# A nanobody against MinC

The target is the septum site-determining protein MinC, from Pseudomonadota.

MinC sequence: AASGGLMLKAPLRSGKAIVHPDGDVIVLGSVASGSEIIAAGSIHVYGTLRGRASAGALGNRGARIFCRKNEAELLAVDGWYVTAEEMEGVSRGKPVQAFLDGDALRVSTLS

Starting nanobody, numbered sequentially rather than by an antibody scheme: QVQLVESGGGSVQAGGSLRLSCAASGYISDNYIVGWFRQAPGKEREGVAALFIRYDVLYYADSVKGRFTVSLDNAKNTVYLQMNSLKPEDTALYYCAAFKRPTPGSPRHKSPDYWGQGTQVTVSA

In silico complex, binder last:
């Protein structure tokens, strides 16, 4: 069962990491290049997501990543991931969610 | 590539202690999370504890907090699970597992990347 989420009420700055093994992470702000979020649950970024985000890090395949503007270096759920190169021209710069659809990580635009 | 071998399981009376070992054949670099899981007969496998090596962050399930401790011995390339104040409900097959940090070029698949074979822990009343 999910416990309460970890809420960061400030941007995540370059070179910093959030590692939350007990549930979801919510960032009220942007996530800088060279930073990393790792959560056992879902990740919600109310801002521009640069850097790396790994949801479901201990095997929760139902976890998702949400952000208002996708500029991520890497998005991962469980052991599945997509890179910035793979998102270029498709989902980069857009509001998105990332989630597992079977054995594939899907990045869908939020409208 | 990492191979994981658990040891240290056995039978103890309630209130006793055991230390499980998870010996790795390859380097357990800071790109790994090492977790301990357990599965009792007829139940789903559950996470017990984990060490996020890169960040020195520890996770413990509520049912074991204050009783179990995870540690890493870099010299022996071994992760330990110290289990104190054992209870009959701790009876299970205990596994260690390694989760590799996703990086470009790494395999895409269901985590964890590696499992041990398991070691039995039995706690009698």
């Amino acid at each position: 069962a999910a416990s309460g989420g970890l809420m960061l009420k400030a941007p995540l700055r370059s070179g910093k990491a959030i590692v939350h093994p007990d549930g979801d992470v919510i960032v009220l702000g942007s996530v800088a290049s060279g930073s990393e979020i790792i959560a056992a649950g879902s990740i919600h970024v109310y801002g521009t997501l640069r850097g790396r985000a790994s949801a479901g890090a201990l095997g929760n395949r139902g976890a998702r990543i949400f952000c208002r503007k996708n500029e991520a270096e890497l998005l991962a759920v469980d052991g599945w991931y997509v890179t910035a190169e793979e998102m270029e021209g498709v989902s980069r710069g857009k509001p998105v969610q990332a989630f597992l659809d079977g054995d594939a990580l899907r990045v869908s635009t939020l409208s | 590539q990492v191979q994981l071998v658990e040891s240290g399981g056995g039978s103890v009376q309630a209130g006793g202690s055991l230390r499980l070992s998870c010996a790795a054949s390859g380097y357990i670099s800071d790109n790994y999370i090492v977790g301990w899981f357990r599965q009792a007969p007829g139940k789903e496998r559950e996470g017990v504890a984990a060490l996020f090596i890169r960040y020195d962050v520890l996770y413990y399930a509520d049912s074991v907090k204050g009783r179990f401790t995870v540690s890493l011995d870099n010299a022996k390339n071994t992760v330990y699970l110290q289990m104190n104040s054992l209870k009959p409900e701790d009876t299970a097959l205990y596994y260690c597992a390694a989760f590799k940090r996703p990086t470009p070029g790494s395999p895409r698949h269901k985590s964890p990347d590696y499992w041990g074979q398991g070691t039995q822990v039995t706690v009698s009343a």

Every structure and outcome here is a computed view of the interface, not a laboratory measurement.

## CDR3 along MinC Gly79 to Tyr81

The first variant changes binder Pro107 to Thr, Arg108 to Gly and Ser111 to Ala, and is predicted to bind more tightly than the starting design. Arg108's salt bridge to MinC Glu86 goes, as do Ser111's hydrogen bonds to MinC Asp78. Instead, the backbones of Thr107 and Gly108 bond to MinC Tyr81, and Ala111 pairs with the main chain of MinC Gly79. The gain may reflect a better backbone fit. All three substitutions enter the parent sequence, on which subsequent variants are built.

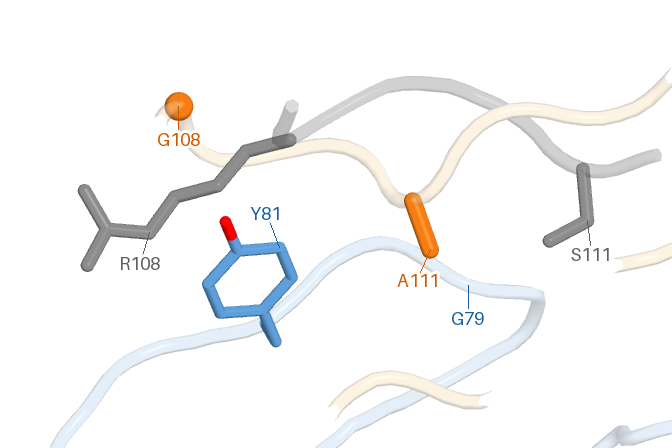
Arg108 to Gly and Ser111 to Ala near MinC Gly79 and Tyr81, with the old binder overlaid on the new pose (old side chains gray, new orange, target residues blue). Only one of the repeated predictions is pictured each time, with dashes for its possible hydrogen bonds; the discussion ignores those that don't recur across predictions.

Pro102 to Val with Gly108 to Arg is a probable impairment. Val102 keeps proline's contacts with MinC Leu74, Ala76, Gly79 and Tyr81, but the restored arginine finds no stable partner, and positions 107 and 108 lose their backbone bonds to MinC Tyr81. That loss may explain the result, although binder Ser106 gains such a bond.

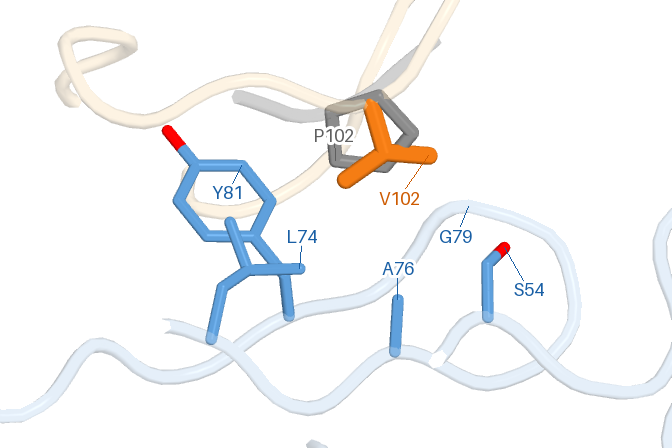
Pro102 to Val among MinC Leu74, Ala76, Gly79 and Tyr81.

With Ala50 to Gly, Thr107 to Ser and Ala111 to His, the binder is predicted to hold MinC much less firmly. The backbone bonds at 107 and 111 survive, and His111 adds packing against MinC Tyr81. Position 50 loses a marginal contact with MinC Leu58, and binder Tyr55 leaves MinC Ile38, but these small changes hardly explain so large a drop.

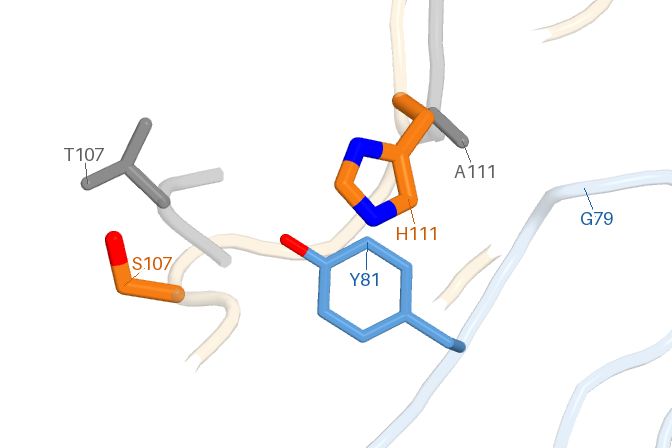
Ala111 to His and Thr107 to Ser beside MinC Gly79 and Tyr81.

The variant combining Ser29 to Asp, His109 to Gly and Lys110 to Arg is expected to bind about as tightly as the parent sequence, and is not kept. Position 29 stays out of contact, and Arg110 still leans on MinC Trp80. Gly109 gives up histidine's hydrogen bond to MinC Glu86 but retains the main-chain pairing with MinC Tyr81, suggesting that the side chain here is dispensable.

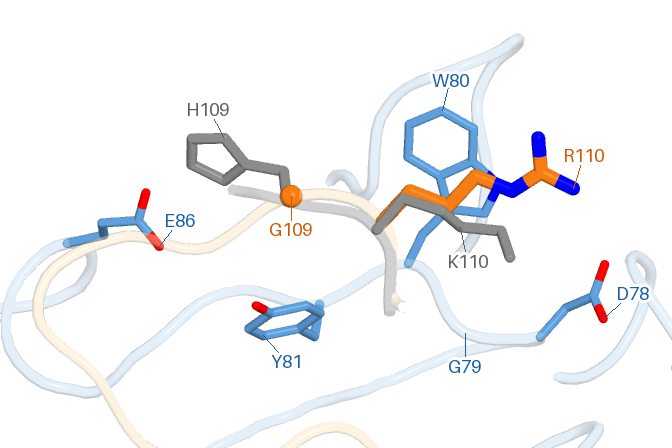
Lys110 to Arg and His109 to Gly near MinC Trp80, Tyr81 and Glu86.

## CDR2 and CDR3 across the MinC strands

Tyr59 to Leu, Arg101 to Tyr and Thr103 to Trp together give a large predicted impairment. Tyr101 hydrogen-bonds to MinC Glu36 but cannot replace arginine's salt bridge, and Trp103 finds nothing to settle against. Leu59 still covers MinC Pro21 and Leu58, yet the pose shifts and binder Phe52 loses both. Lost charge pairing and lost aromatic packing may each contribute.

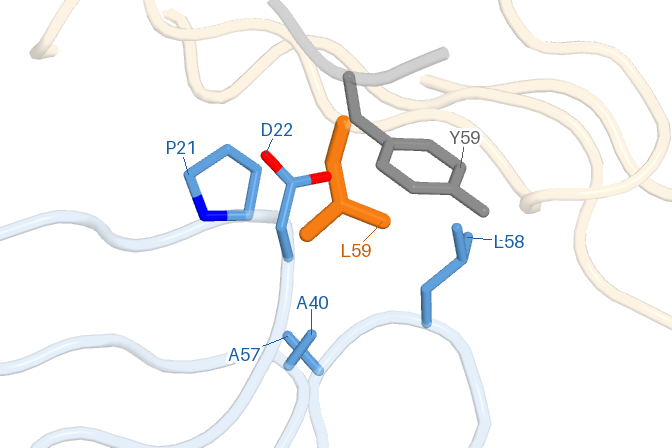
Tyr59 to Leu near MinC Pro21, Ala40 and Leu58.

With Tyr59 to Thr, Ser106 to Gly and Ala111 to Leu, the modelled grip is much weaker. Thr59 gains a hydrogen bond to MinC Asp22 but no longer reaches MinC Leu58. Gly106 only grazes MinC Tyr81, which Leu111 now contacts. A surface hydrogen bond, competing with water, may be poor compensation for the ring's packing.

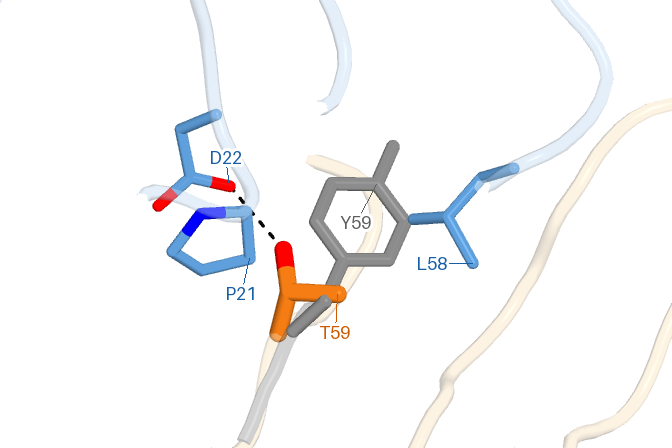
Tyr59 to Thr beside MinC Pro21, Asp22 and Leu58.

The variant with Phe99 to Leu and Ser106 to Asp is predicted to bind more tightly than the parent sequence. Locally, little changes: Leu99 brushes MinC Ala57, where phenylalanine had no lasting contact, and Asp106 rests on MinC Tyr81 as serine did. The benefit may be indirect, since binder Arg101 now lies against MinC Ile38 and escapes the positive charge of MinC Arg52. Both substitutions join the parent sequence, and neither can be credited alone.

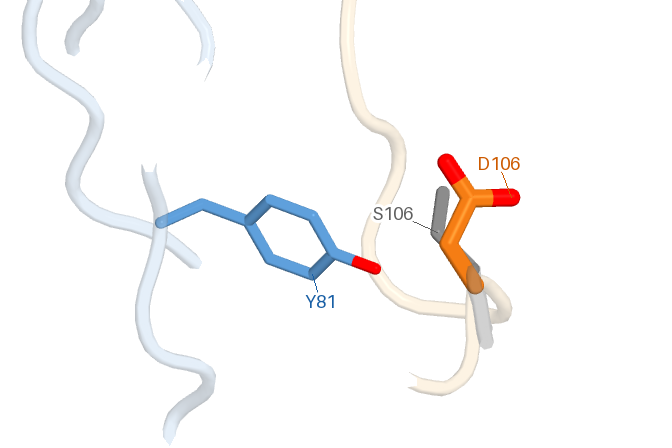
Ser106 to Asp against MinC Tyr81.

Phe52 to Gln, Tyr59 to Phe and Ala111 to Leu amount to a probable large impairment. Binder Phe52 spans MinC Val19, Pro21, Ile38 and Leu58, whereas glutamine keeps only Ile38, plausibly because an amide suits this greasy patch poorly. Phe59 spreads over more of the patch, but Leu111 loses the main-chain bond to MinC Gly79, and binder Arg101 again approaches MinC Arg52.

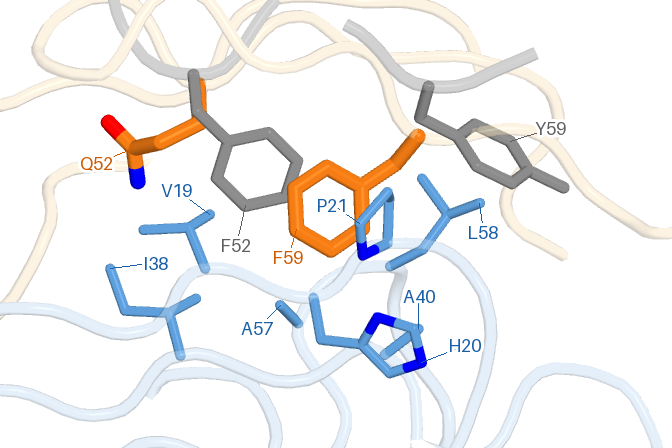
Tyr59 to Phe and Phe52 to Gln over MinC Val19, Pro21, Ile38 and Leu58.

With Thr103 to Ile, Thr107 to Pro and Gly108 to Leu, the binder is expected to hold MinC far less firmly. It adopts a different pose, with Ile103 against MinC Leu74, Ala76 and Gly79, while positions 107 and 108 disengage from MinC Tyr81. Proline lacks an amide hydrogen and leucine allows fewer backbone angles than glycine, so the loop may be unable to lie as before.

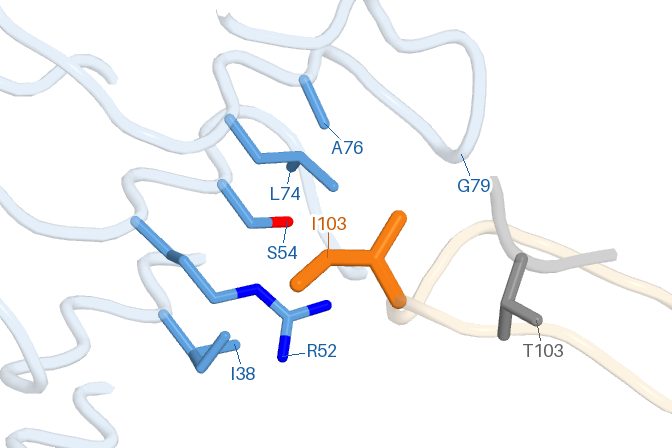
Thr103 to Ile near MinC Leu74, Ala76 and Gly79, with the old binder overlaid on the new pose.

The variant carrying Tyr55 to Trp and Tyr59 to Glu is computed to bind much less tightly. Trp55 keeps the hydrogen bond to MinC Glu36 but leaves MinC Val19 and Ile38, and Glu59 loses MinC Leu58. The pose shifts, taking binder Phe52 off MinC Pro21 and Leu58. The patch may accommodate neither the larger ring nor the carboxylate comfortably.

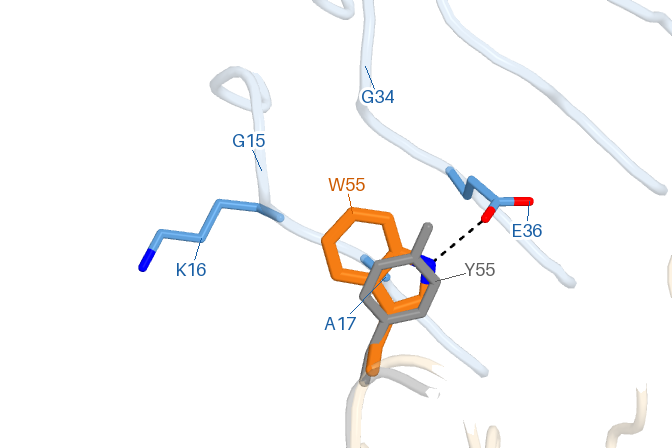
Tyr55 to Trp near MinC Gly15, Ala17 and Glu36, with the old binder overlaid on the new pose.

For Phe52 to Leu, Pro102 to Gly and Asp106 to Thr, the prediction is a severe impairment. The binder cannot be placed reliably, so there are no new contacts to interpret. In the parent sequence, Phe52 covers the hydrophobic patch while Pro102 and Asp106 meet MinC Tyr81, so both loops may lose support at once.

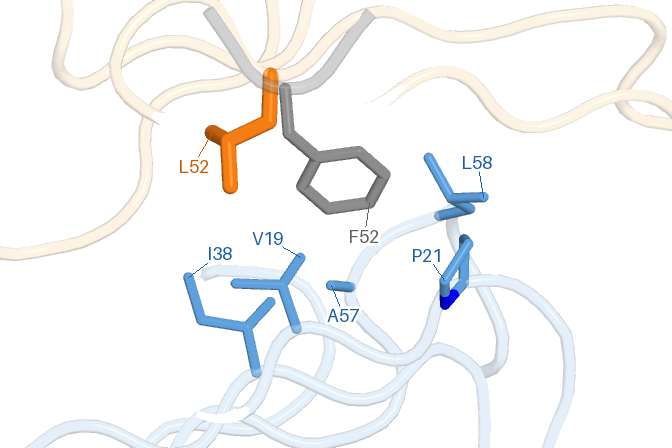
Phe52 to Leu near MinC Val19, Pro21, Ile38 and Leu58, with the variant overlaid on the parent pose.

## CDR3 beside MinC Trp80

With Lys110 to Arg and Asp113 to Ser, the binder is predicted to hold MinC about as firmly as before. Lysine lies against MinC Gly79 and Trp80, arginine against Trp80 alone, and neither residue at 113 engages the target. The parent sequence stays unchanged.

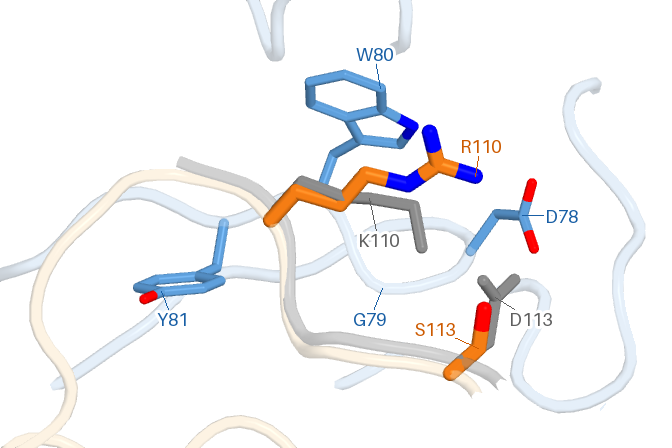
Lys110 to Arg and Asp113 to Ser, with MinC Asp78 through Tyr81.

The variant pairing Lys100 to Arg with Lys110 to Arg binds about as tightly as the parent sequence in the prediction, and is not adopted. Position 100 has no stable partner either way, and Arg110 again covers MinC Trp80. Either long, basic side chain seems adequate beside that ring.

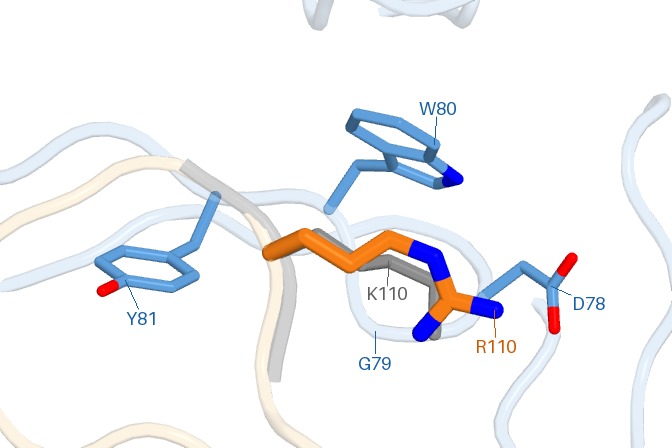
Lys110 to Arg beside MinC Gly79 and Trp80.

## Around MinC Glu36, Arg52 and Leu58

Tyr55 to Arg with Tyr59 to Arg is a probable major impairment. Arg55 bonds to the backbone of MinC Gly15 and Gly34, abandoning MinC Val19, Ile38 and even the oppositely charged Glu36. Arg59 touches MinC Val19 and Pro21 but loses MinC Leu58. Flexible, charged chains appear to be poor replacements for flat rings here.

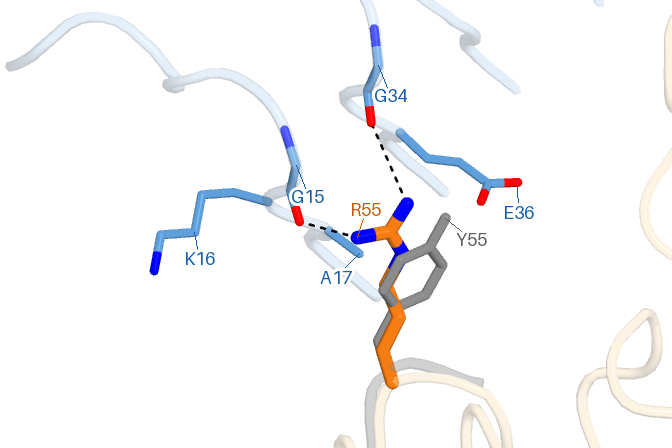
Tyr55 to Arg near MinC Gly15, Gly34 and Glu36, with the old binder overlaid on the new pose.

With Pro104 to Arg and Lys110 to Asn, the modelled hold is less firm. Proline rests on MinC Arg52, whereas arginine brings a like charge close to it, despite forming a salt bridge with MinC Glu73. Binder Arg101 also switches from MinC Glu36 to Asp78, while Asn110 keeps MinC Trp80 but loses Gly79. The rearranged charges are a plausible cause.

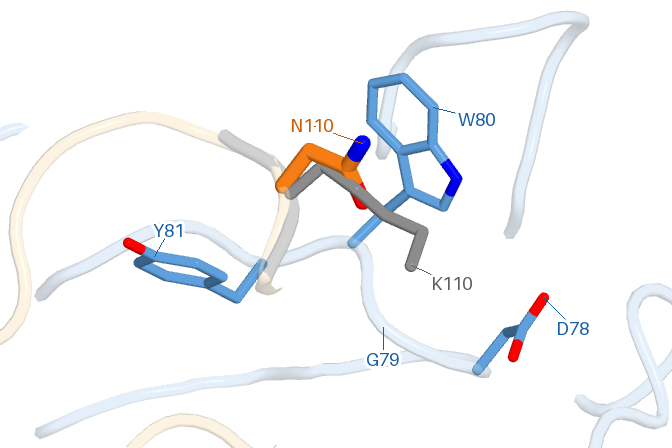
Lys110 to Asn beside MinC Gly79 and Trp80.

The variant with Phe52 to Tyr, Tyr55 to Ala and Arg101 to Gln is predicted to bind far less tightly. Tyr52 preserves phenylalanine's contacts, but Ala55 reaches only MinC Val19, and Gln101 bonds to MinC Ser54. Positions 55 and 101 thus both release MinC Glu36 and Ile38, which is the likeliest explanation.

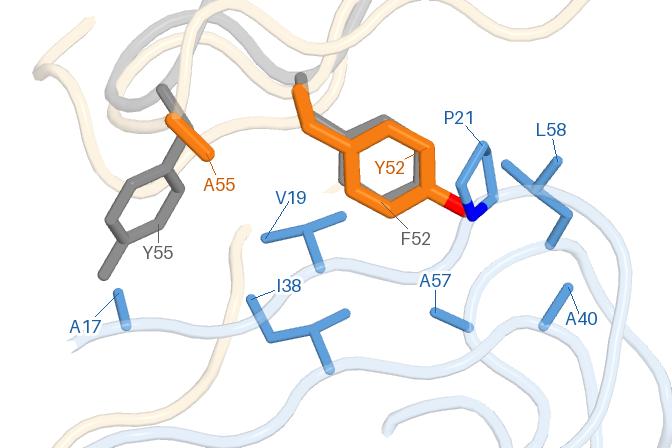
Phe52 to Tyr and Tyr55 to Ala over MinC Ala17, Val19, Pro21 and Ile38.

Changing binder Ile33 to Phe, Leu58 to Tyr and Gly108 to Leu gives a predicted impairment. Phe33 meets MinC Leu58 as isoleucine did, Tyr58 remains a glancing contact for MinC Pro21, and Leu108 only skims MinC Tyr81. Elsewhere, binder Tyr32 gains packing, while Arg101 leaves MinC Ile38 and Pro104 leaves MinC Arg52. These mixed changes identify no single cause.

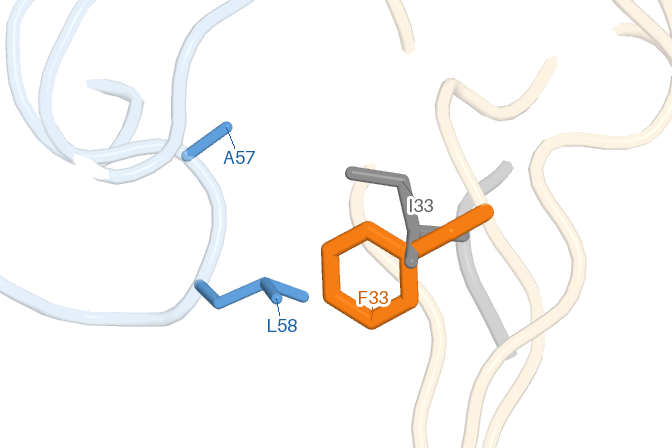
Ile33 to Phe beside MinC Ala57 and Leu58.

## The whole interface

The best design carries Phe99 to Leu, Ser106 to Asp, Pro107 to Thr, Arg108 to Gly and Ser111 to Ala, all in CDR3. Its interface is confidently modelled, and it is predicted to bind far better than the starting nanobody.

Final sequence: QVQLVESGGGSVQAGGSLRLSCAASGYISDNYIVGWFRQAPGKEREGVAALFIRYDVLYYADSVKGRFTVSLDNAKNTVYLQMNSLKPEDTALYYCAALKRPTPGDTGHKAPDYWGQGTQVTVSA

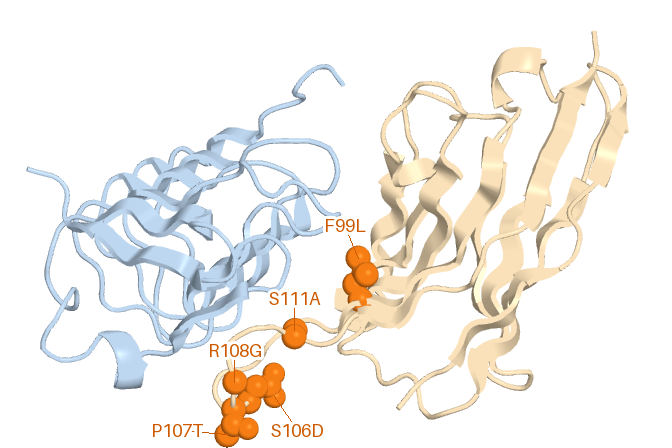
The final complex, with MinC pale blue, the binder pale orange and side chains that differ from the start as orange spheres.

The predictions favor aromatic CDR2 residues, Phe52, Tyr55 and Tyr59, supported by Val57 and CDR1 Ile33, over the hydrophobic patch of MinC Val19, Pro21, Ile38 and Leu58. They also favor giving MinC Glu36 two partners, a hydrogen bond from Tyr55 and a salt bridge from Arg101. Further along CDR3, they favor prolines at 102 and 104 for packing, and a backbone that bonds to MinC Tyr81 and Gly79 through positions 107, 109 and 111. Small residues appear to suit 108 and 111, while 110 accepts lysine or arginine.

Because substitutions always come in groups, the cautions are inferences: avoid shrinking or charging the CDR2 aromatics, removing the charge at 101, adding bulk at 108 or 111, or placing more positive charge beside MinC Arg52.